Mutating a minibinder against a DUF1934 domain-containing protein

The starting design is a 92-residue minibinder that lays its third strand against a DUF1934 domain-containing protein from Eubacteriales. All structures and outcomes here are computed predictions, not measurements.

Target sequence: MTTRDIKIKVTGVQSVAGADDEPEVLELETRGTYSEKNGNRYIKYDEFIEDVEEPVKNLLRFDEHALQLTKRGSVNTVMLFDREKNSSVHYVTPVGPICMNICTEEYHMEQSEKGIRIDIRYCIDFNNDYITDCSLNVTADYEGV

Starting binder sequence: MIEIENLSLRRLDVEGPNMGFHLIWRHRGSQYVAFVEVSERLRVRVFFLSPVPLPRRLREVVAAYMRRVVRERLDLIRPGEEDPFLEKRFRA

Structure prediction before any mutation:
Amino acid sequence: MTTRDIKIKVTGVQSVAGADDEPEVLELETRGTYSEKNGNRYIKYDEFIEDVEEPVKNLLRFDEHALQLTKRGSVNTVMLFDREKNSSVHYVTPVGPICMNICTEEYHMEQSEKGIRIDIRYCIDFNNDYITDCSLNVTADYEGV
Amino acid sequence: MIEIENLSLRRLDVEGPNMGFHLIWRHRGSQYVAFVEVSERLRVRVFFLSPVPLPRRLREVVAAYMRRVVRERLDLIRPGEEDPFLEKRFRA
Repeated sequence: MTTRDIKIKVTGVQSVAGADDEPEVLELETRGTYSEKNGNRYIKYDEFIEDVEEPVKNLLRFDEHALQLTKRGSVNTVMLFDREKNSSVHYVTPVGPICMNICTEEYHMEQSEKGIRIDIRYCIDFNNDYITDCSLNVTADYEGV
Repeated sequence: MIEIENLSLRRLDVEGPNMGFHLIWRHRGSQYVAFVEVSERLRVRVFFLSPVPLPRRLREVVAAYMRRVVRERLDLIRPGEEDPFLEKRFRA
């Protein structure tokens, strides 16, 4: 297993078709690590939420076809982005798991000697009701180059 | 001052001392989903279903909205049902 330090930027948009206003662009920029093991690629980073003492630990497990995001800490969730599968968002609470569905519309992953870029378009539905159109973009730059 | 539009508030049909809700809401051109936990002591916790964290002010407005629901009509929302007195707009 090889591990490298990275600078990572994660950008998210959750939009509504036909809205007059531009959607919020959510952004997190931090440092993390990149690892490879058994053909899978992993990115780890901490998410610092204001007024929350412990960071949320984020793990991205990905390849050319899919990405799984796992959050652990004050937030616990698993999101799978795979064009070939309907998937569930699992949100663990004291009262049990909560599930929503993700439909992945586009998935693109590019890796070079400088870093990694992942672009995802997806939608979320709940109880067969369409909720929102989303994008998730990940840019990881290897440090020390 | 932030204004949100509440699209849906549903109480989950779960066992235990704490209550759970799904909340769908809009702010400007964005639509968000959250899980809300209300403890026996009526403490509100909001868990946002976004890969990237929301700004603090937006998280606080949603929490304020839910605290108002708890104060005014919590006992009117049955497990498994939508809030029958849905507030369309809320500012804080």

On that strand, binder Gln31 forms a backbone-to-backbone hydrogen bond with target Gln14, while binder Val33 and Phe35 face a largely nonpolar patch that includes target Tyr91, Ile98 and Met100. The binder loop from Leu49 to Leu54 reaches target Val10, Leu26 and Met79, and binder Arg56 forms a salt bridge with target Glu50. Each design mutates the template, meaning the best binder so far, and is compared with it.

We begin with Ser30→Asp, on the binder's third strand, where serine hydrogen-bonds to the backbone of target Gln14 and Glu24. This form of the binder is predicted to grip the target far less tightly, and is dropped. No reliable bound arrangement emerges, so there are no new contacts to read. A negative charge is probably unwelcome beside backbone carbonyls and the target's acidic Glu24.

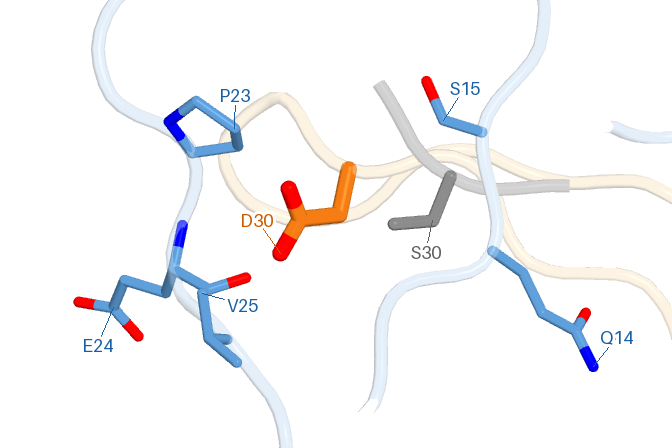
Ser30→Asp, with the old side chain gray, the new one orange, and target Gln14, Ser15, Pro23 and Glu24 blue. Here and below, any dashes link polar atoms that lie close in one sampled model; a bond that most other predictions lack is treated as absent in the text.

Glu37→Leu lies farther along the strand, where glutamate rests against target Pro94. Predicted binding after this mutation is essentially unchanged, so the template stands. Leucine touches the same proline, suggesting that the carbon portion of either side chain can supply this contact and the charge matters little.

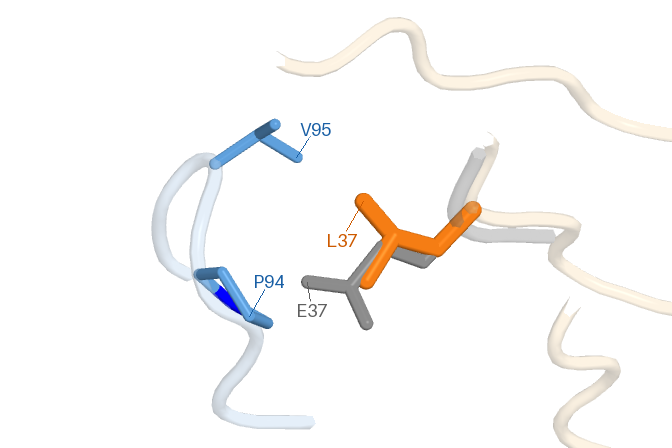
Glu37→Leu beside target Pro94 and Val95.

Leu54→Arg replaces a binder loop residue that leans on target Leu26. The modelled affinity trails the template's by a wide margin, and leucine stays. Arginine still reaches target Leu26 and adds a hydrogen bond to target Gln14, but binder Gln31 loses its backbone pairing with that glutamine, and binder Arg26 and Tyr32 lose contacts too. The new bond seems to come at the expense of a more valuable arrangement.

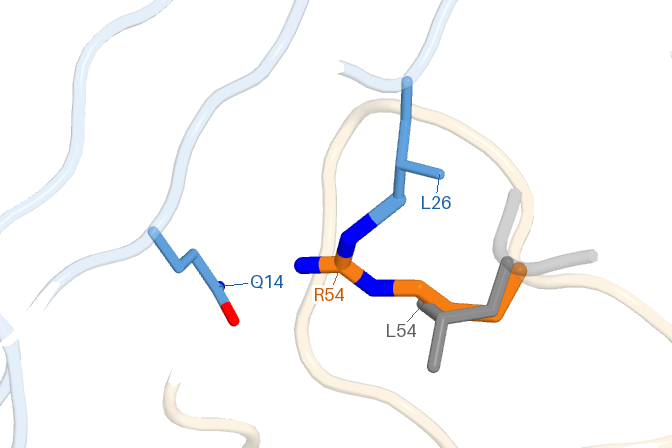
Leu54→Arg with target Gln14 and Leu26.

Let's talk about Gly29→Ala, in the loop before the binder's third strand. Glycine only grazes the target stretch from Gln14 to Pro23. The mutation makes no real difference to predicted binding and is not kept. Alanine meets target Asp21, Glu22 and Pro23 and pairs with the backbone of target Val16, while binder Ser30 loses its bond to target Gln14. The gains and the loss may cancel.

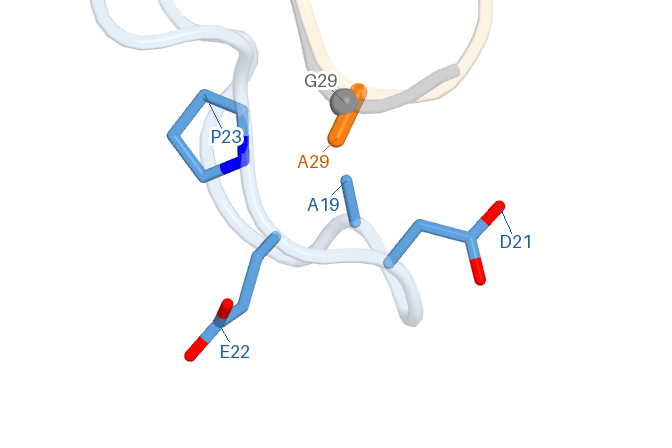
Gly29→Ala near target Ala19, Asp21, Glu22 and Pro23.

Gly29→Gln puts a longer, polar side chain at the same lightly engaged position. The prediction classes it as affinity-lowering, so glycine remains. Glutamine makes the contacts alanine makes and also reaches target Ala19, but binder Ser50 loses its hydrogen bond to target Gln14. Accommodating the larger residue may shift the binder, so more local contact need not mean a better interface.

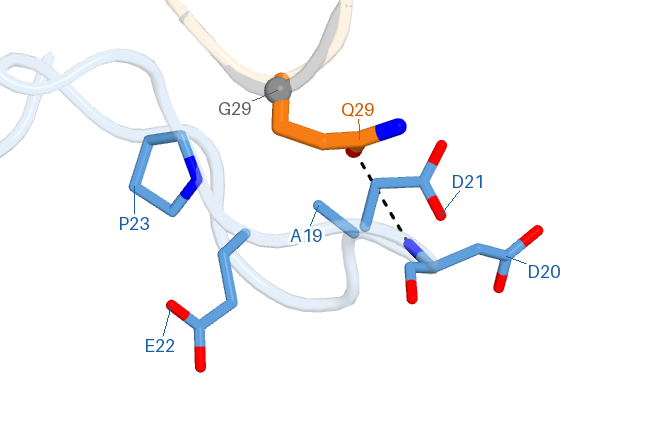
Gly29→Gln alongside the target loop from Ala19 to Pro23.

Gln31→His alters the binder residue that pairs with target Gln14, touches target Val16 and Thr132, and hydrogen-bonds to target Ile131 and Thr132. Set against the template, this design is a weaker binder in the model and is discarded. Histidine retains only the Val16 contact, and neighboring packing rearranges. Its rigid ring may fit poorly where the two backbones must come together.

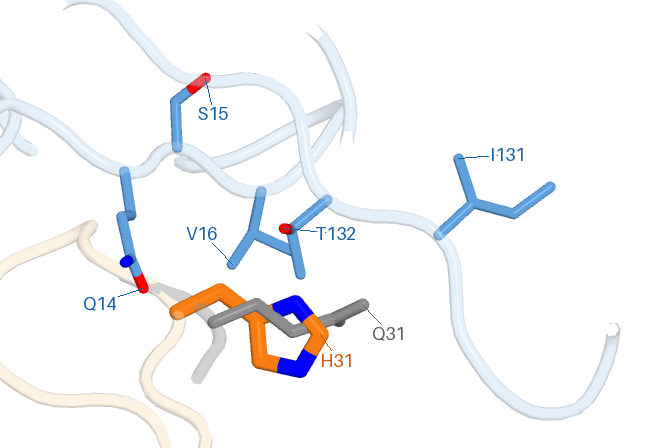
Gln31→His among target Gln14, Val16, Ile131 and Thr132.

Gln31→Val gives the same position, between target Gln14 and Thr132, a short, branched side chain. The valine form is expected to grip about as tightly as the template, which stays. Valine preserves the backbone pairing and still touches target Val16 and Thr132. It suits strands well, and the result suggests that glutamine's side-chain hydrogen bond is dispensable.

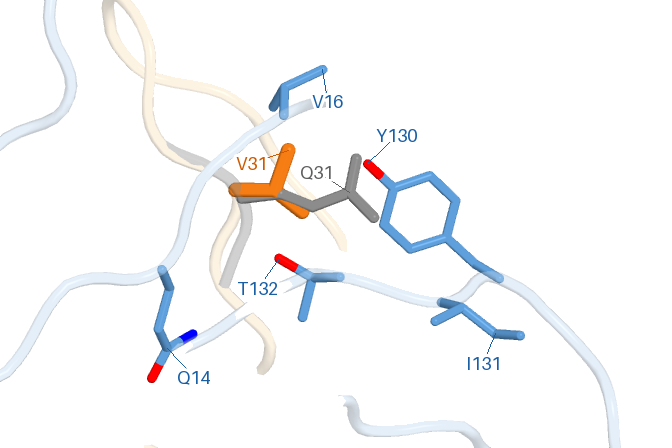
Gln31→Val with target Gln14, Val16, Tyr130, Ile131 and Thr132.

Phe35→Ser removes an aromatic ring from the binder's third strand, where it lies against target Tyr91, Thr93 and Ile98. Predicted binding after this mutation improves, and the design becomes the template. Serine touches only Thr93. Elsewhere, binder Leu12 gains target Val95 and binder Ile24 moves from target Ile131 to Tyr130, although binder His22 loses target Phe126. Perhaps the ring is too bulky here, and removing it lets the surfaces settle differently.

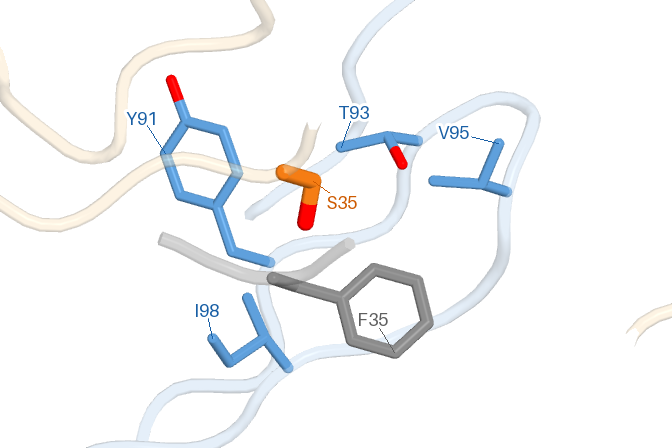
Phe35→Ser facing target Tyr91, Thr93, Val95 and Ile98.

With Ser35 in place, Phe47→Val shrinks a residue on the binder's fourth strand that touches target Ile49, Val52, Val75, Thr93 and Pro94. The computed affinity roughly equals the template's, and phenylalanine is retained. Valine holds on to target Val75 and Thr93, while binder Ser35 gains a hydrogen bond to that threonine. Either the ring's outer contacts add little or the adjustments compensate.

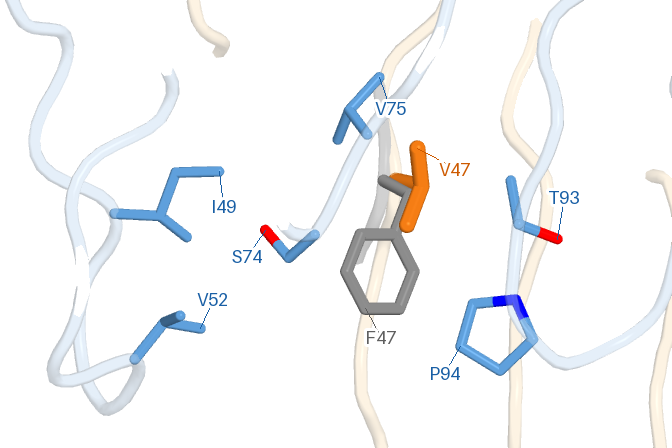
Phe47→Val among target Ile49, Val52, Val75, Thr93 and Pro94.

Consider Gln31→Met. In this template the glutamine pairs with target Gln14, touches target Val16 and hydrogen-bonds to target Thr132. The mutation leaves predicted binding much as it is and is not adopted. Methionine keeps the backbone pairing and lies against target Tyr130 and Thr132, which again suggests that the backbone's position matters more than side-chain polarity.

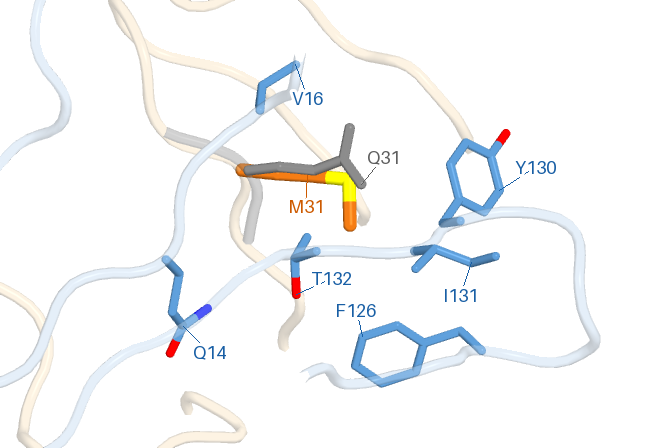
Gln31→Met near target Gln14, Val16, Tyr130 and Thr132.

Val33→Gln lengthens a residue on the binder's third strand that now only brushes target Ile98. The model marks it as affinity-enhancing, so the template now carries both Gln33 and Ser35. Glutamine reaches target Met100, binder His22 regains target Phe126, and binder Gln31 bonds to the backbone of target Tyr130. Length is the likely benefit, since glutamine's methylene groups can pack against a surface that valine falls short of.

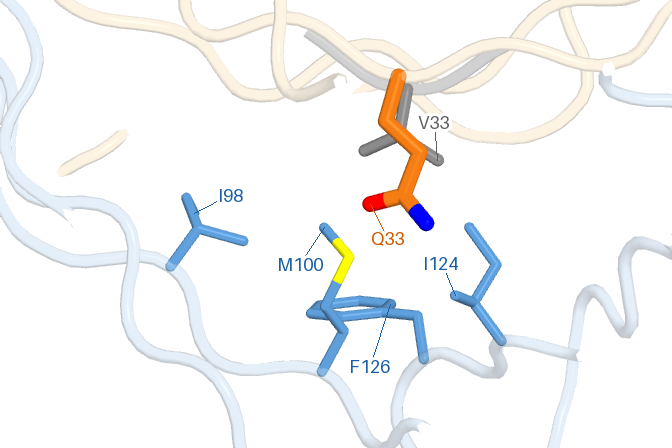
Val33→Gln facing target Ile98, Met100, Ile124 and Phe126.

Arg57→Lys swaps one positive residue for another on the binder's first helix, where arginine has no lasting target contact. Set against the template, it is predicted to be an equivalent binder and is left aside. Lysine finds no steady partner either, which probably explains the tie. Binder Tyr32 gains a hydrogen bond to target Glu24 without evident benefit.

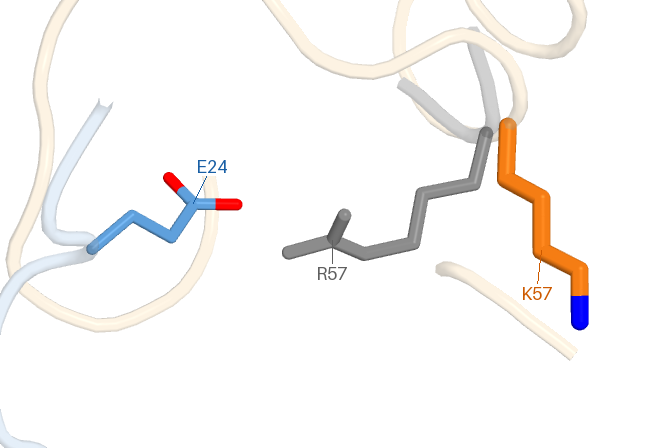
Arg57→Lys with target Glu24.

Val14→Thr introduces a hydroxyl into a binder loop residue that touches target Val95. The threonine form grips about as tightly in the model, so valine stays. Threonine keeps the same contact, plausibly because the two branched side chains have nearly the same shape.

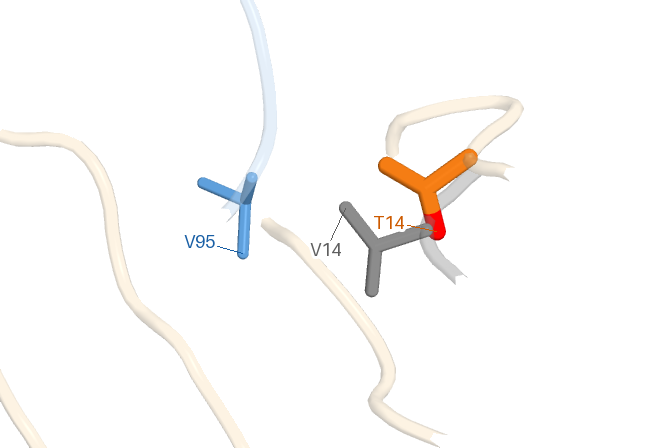
Val14→Thr beside target Val95.

Ser30→Glu replaces a serine that, in this template, hydrogen-bonds to the backbone of target Glu24. Predicted binding is reduced, and the mutation is rejected. Glutamate keeps that bond and lies against target Gln14, Ser15, Pro23 and Glu24, but binder Gln31 loses its backbone pairing with target Gln14 and its bond to target Tyr130. As with aspartate, negative charge near an acidic target loop is the likely problem.

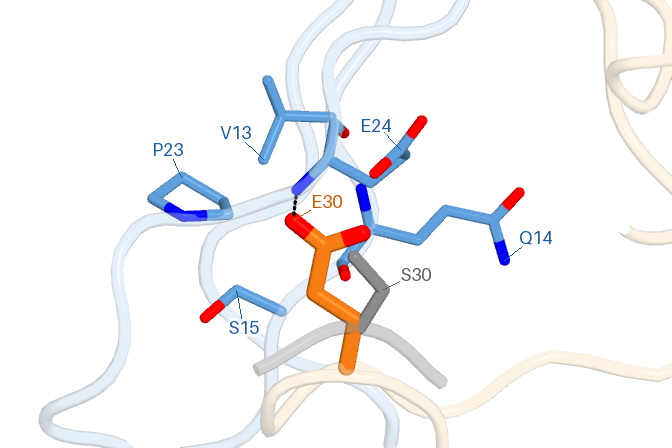
Ser30→Glu near target Gln14, Ser15, Pro23 and Glu24.

Arg56→Tyr changes the binder helix residue that forms a salt bridge with target Glu50. The expected affinity about equals the template's, and arginine remains. Tyrosine rests against the same glutamate without the charge pairing. Salt bridges compete with water and often yield little net energy, so simple packing may be an adequate substitute.

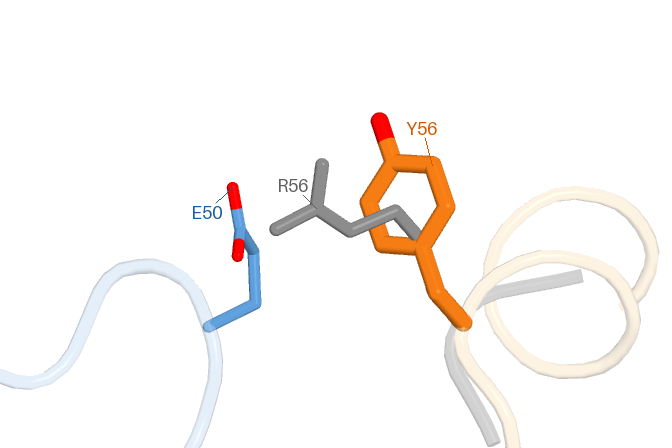
Arg56→Tyr beside target Glu50.

Let's return to Gln31→Val, now alongside binder Gln33 and Ser35. Here Gln31 pairs with target Gln14, touches target Val16 and Thr132, and bonds to the backbone of target Tyr130. The mutation does not appreciably change predicted binding and is not carried forward. Valine maintains the pairing and touches target Val16 and Phe126, so the preserved backbone seems to suffice in this setting too.

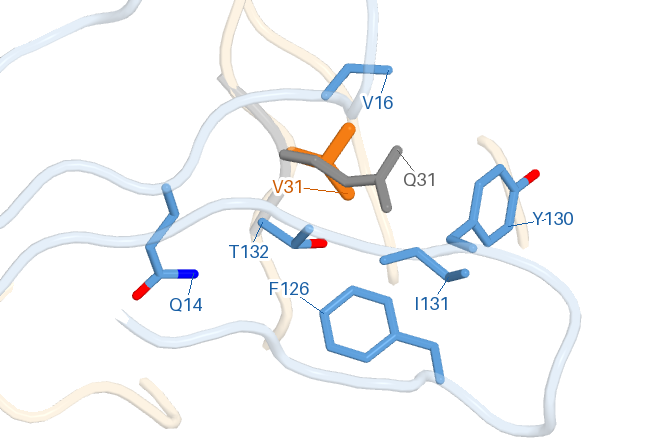
Gln31→Val among target Gln14, Val16, Phe126, Tyr130 and Thr132.

Ser30→Gln places a neutral amide where serine bonds to the backbone of target Glu24. It is predicted to be affinity-preserving, and the template stands. Glutamine hydrogen-bonds to target Ser15 and the backbone of target Gln14, and touches target Pro23. Because it is nearly the size of glutamate, the comparison points to charge, more than bulk, as the trouble with acidic residues here.

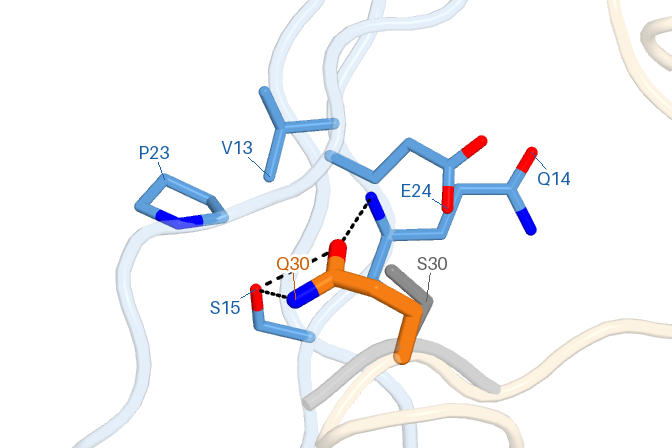
Ser30→Gln with target Gln14, Ser15, Pro23 and Glu24.

Val44→Lys puts a charge on the binder's fourth strand, at a valine with no persistent target contact. Set against the template, this design is modelled as a far weaker binder and is dropped. It cannot be placed reliably on the target, so contacts offer no explanation. Valine may support the binder's own fold, which a long, charged side chain could disturb.

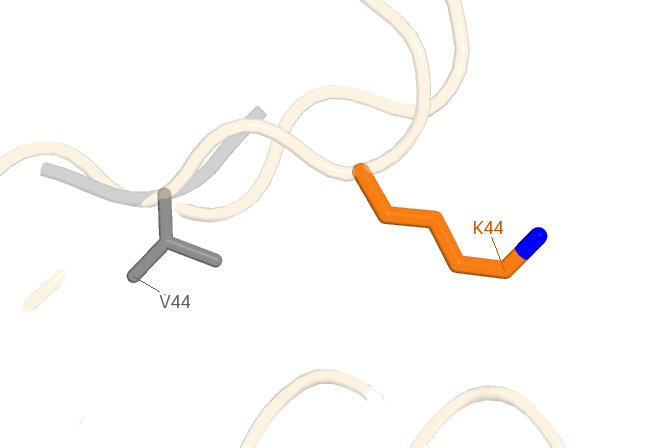
Val44→Lys overlaid on the template's pose, with no target residue near enough to draw.

Arg57→Glu reverses the charge of the binder helix residue that lacks a steady target partner. The glutamate form is predicted to grip about as tightly, leaving the template unchanged. Glutamate also makes no lasting contact, although some bonds shift around target Tyr130 and Glu24. Together with the lysine design, this suggests that charge matters little at this position.

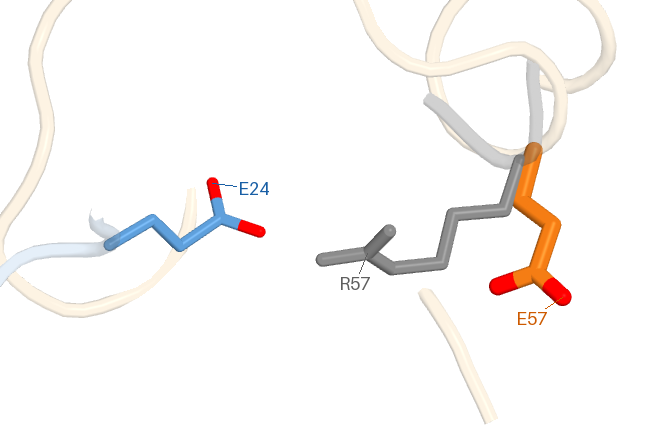
Arg57→Glu with target Glu24.

The best design overall is Val33→Gln + Phe35→Ser. Its interface is modelled with confidence, and its predicted binding is far better than that of the starting design.

Final binder sequence: MIEIENLSLRRLDVEGPNMGFHLIWRHRGSQYQASVEVSERLRVRVFFLSPVPLPRRLREVVAAYMRRVVRERLDLIRPGEEDPFLEKRFRA

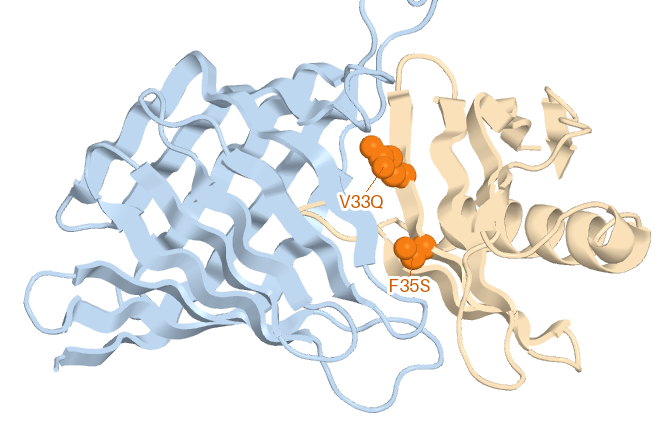
The final complex, with the target pale blue, the binder pale orange, and the side chains from Val33→Gln + Phe35→Ser as orange spheres.

For this target, the predictions favor a binder whose residue 31 pairs its backbone with target Gln14. Glutamine, valine and methionine all allow that, whereas histidine does not. Every design seen to lose the pairing has weaker predicted binding, even when the mutation lies elsewhere. Nearby, the predictions favor a small residue at binder position 29, glycine or alanine, and a neutral hydrogen-bonding one at position 30, serine or glutamine.

Across the patch formed by target Thr93, Ile98 and Met100, fit appears to matter more than hydrophobicity: a small serine is favored at binder position 35 and, with that in place, a longer glutamine at 33. The binder loop from Leu49 to Pro53 supplies further packing, though its preferences are untested, and binder positions 14, 37, 47, 56 and 57 tolerate the replacements tried. The predictions argue against giving the binder an acidic residue at 30, glutamine at 29, histidine at 31, arginine in place of Leu54, or lysine in place of Val44, even though that valine makes no steady contact with the target.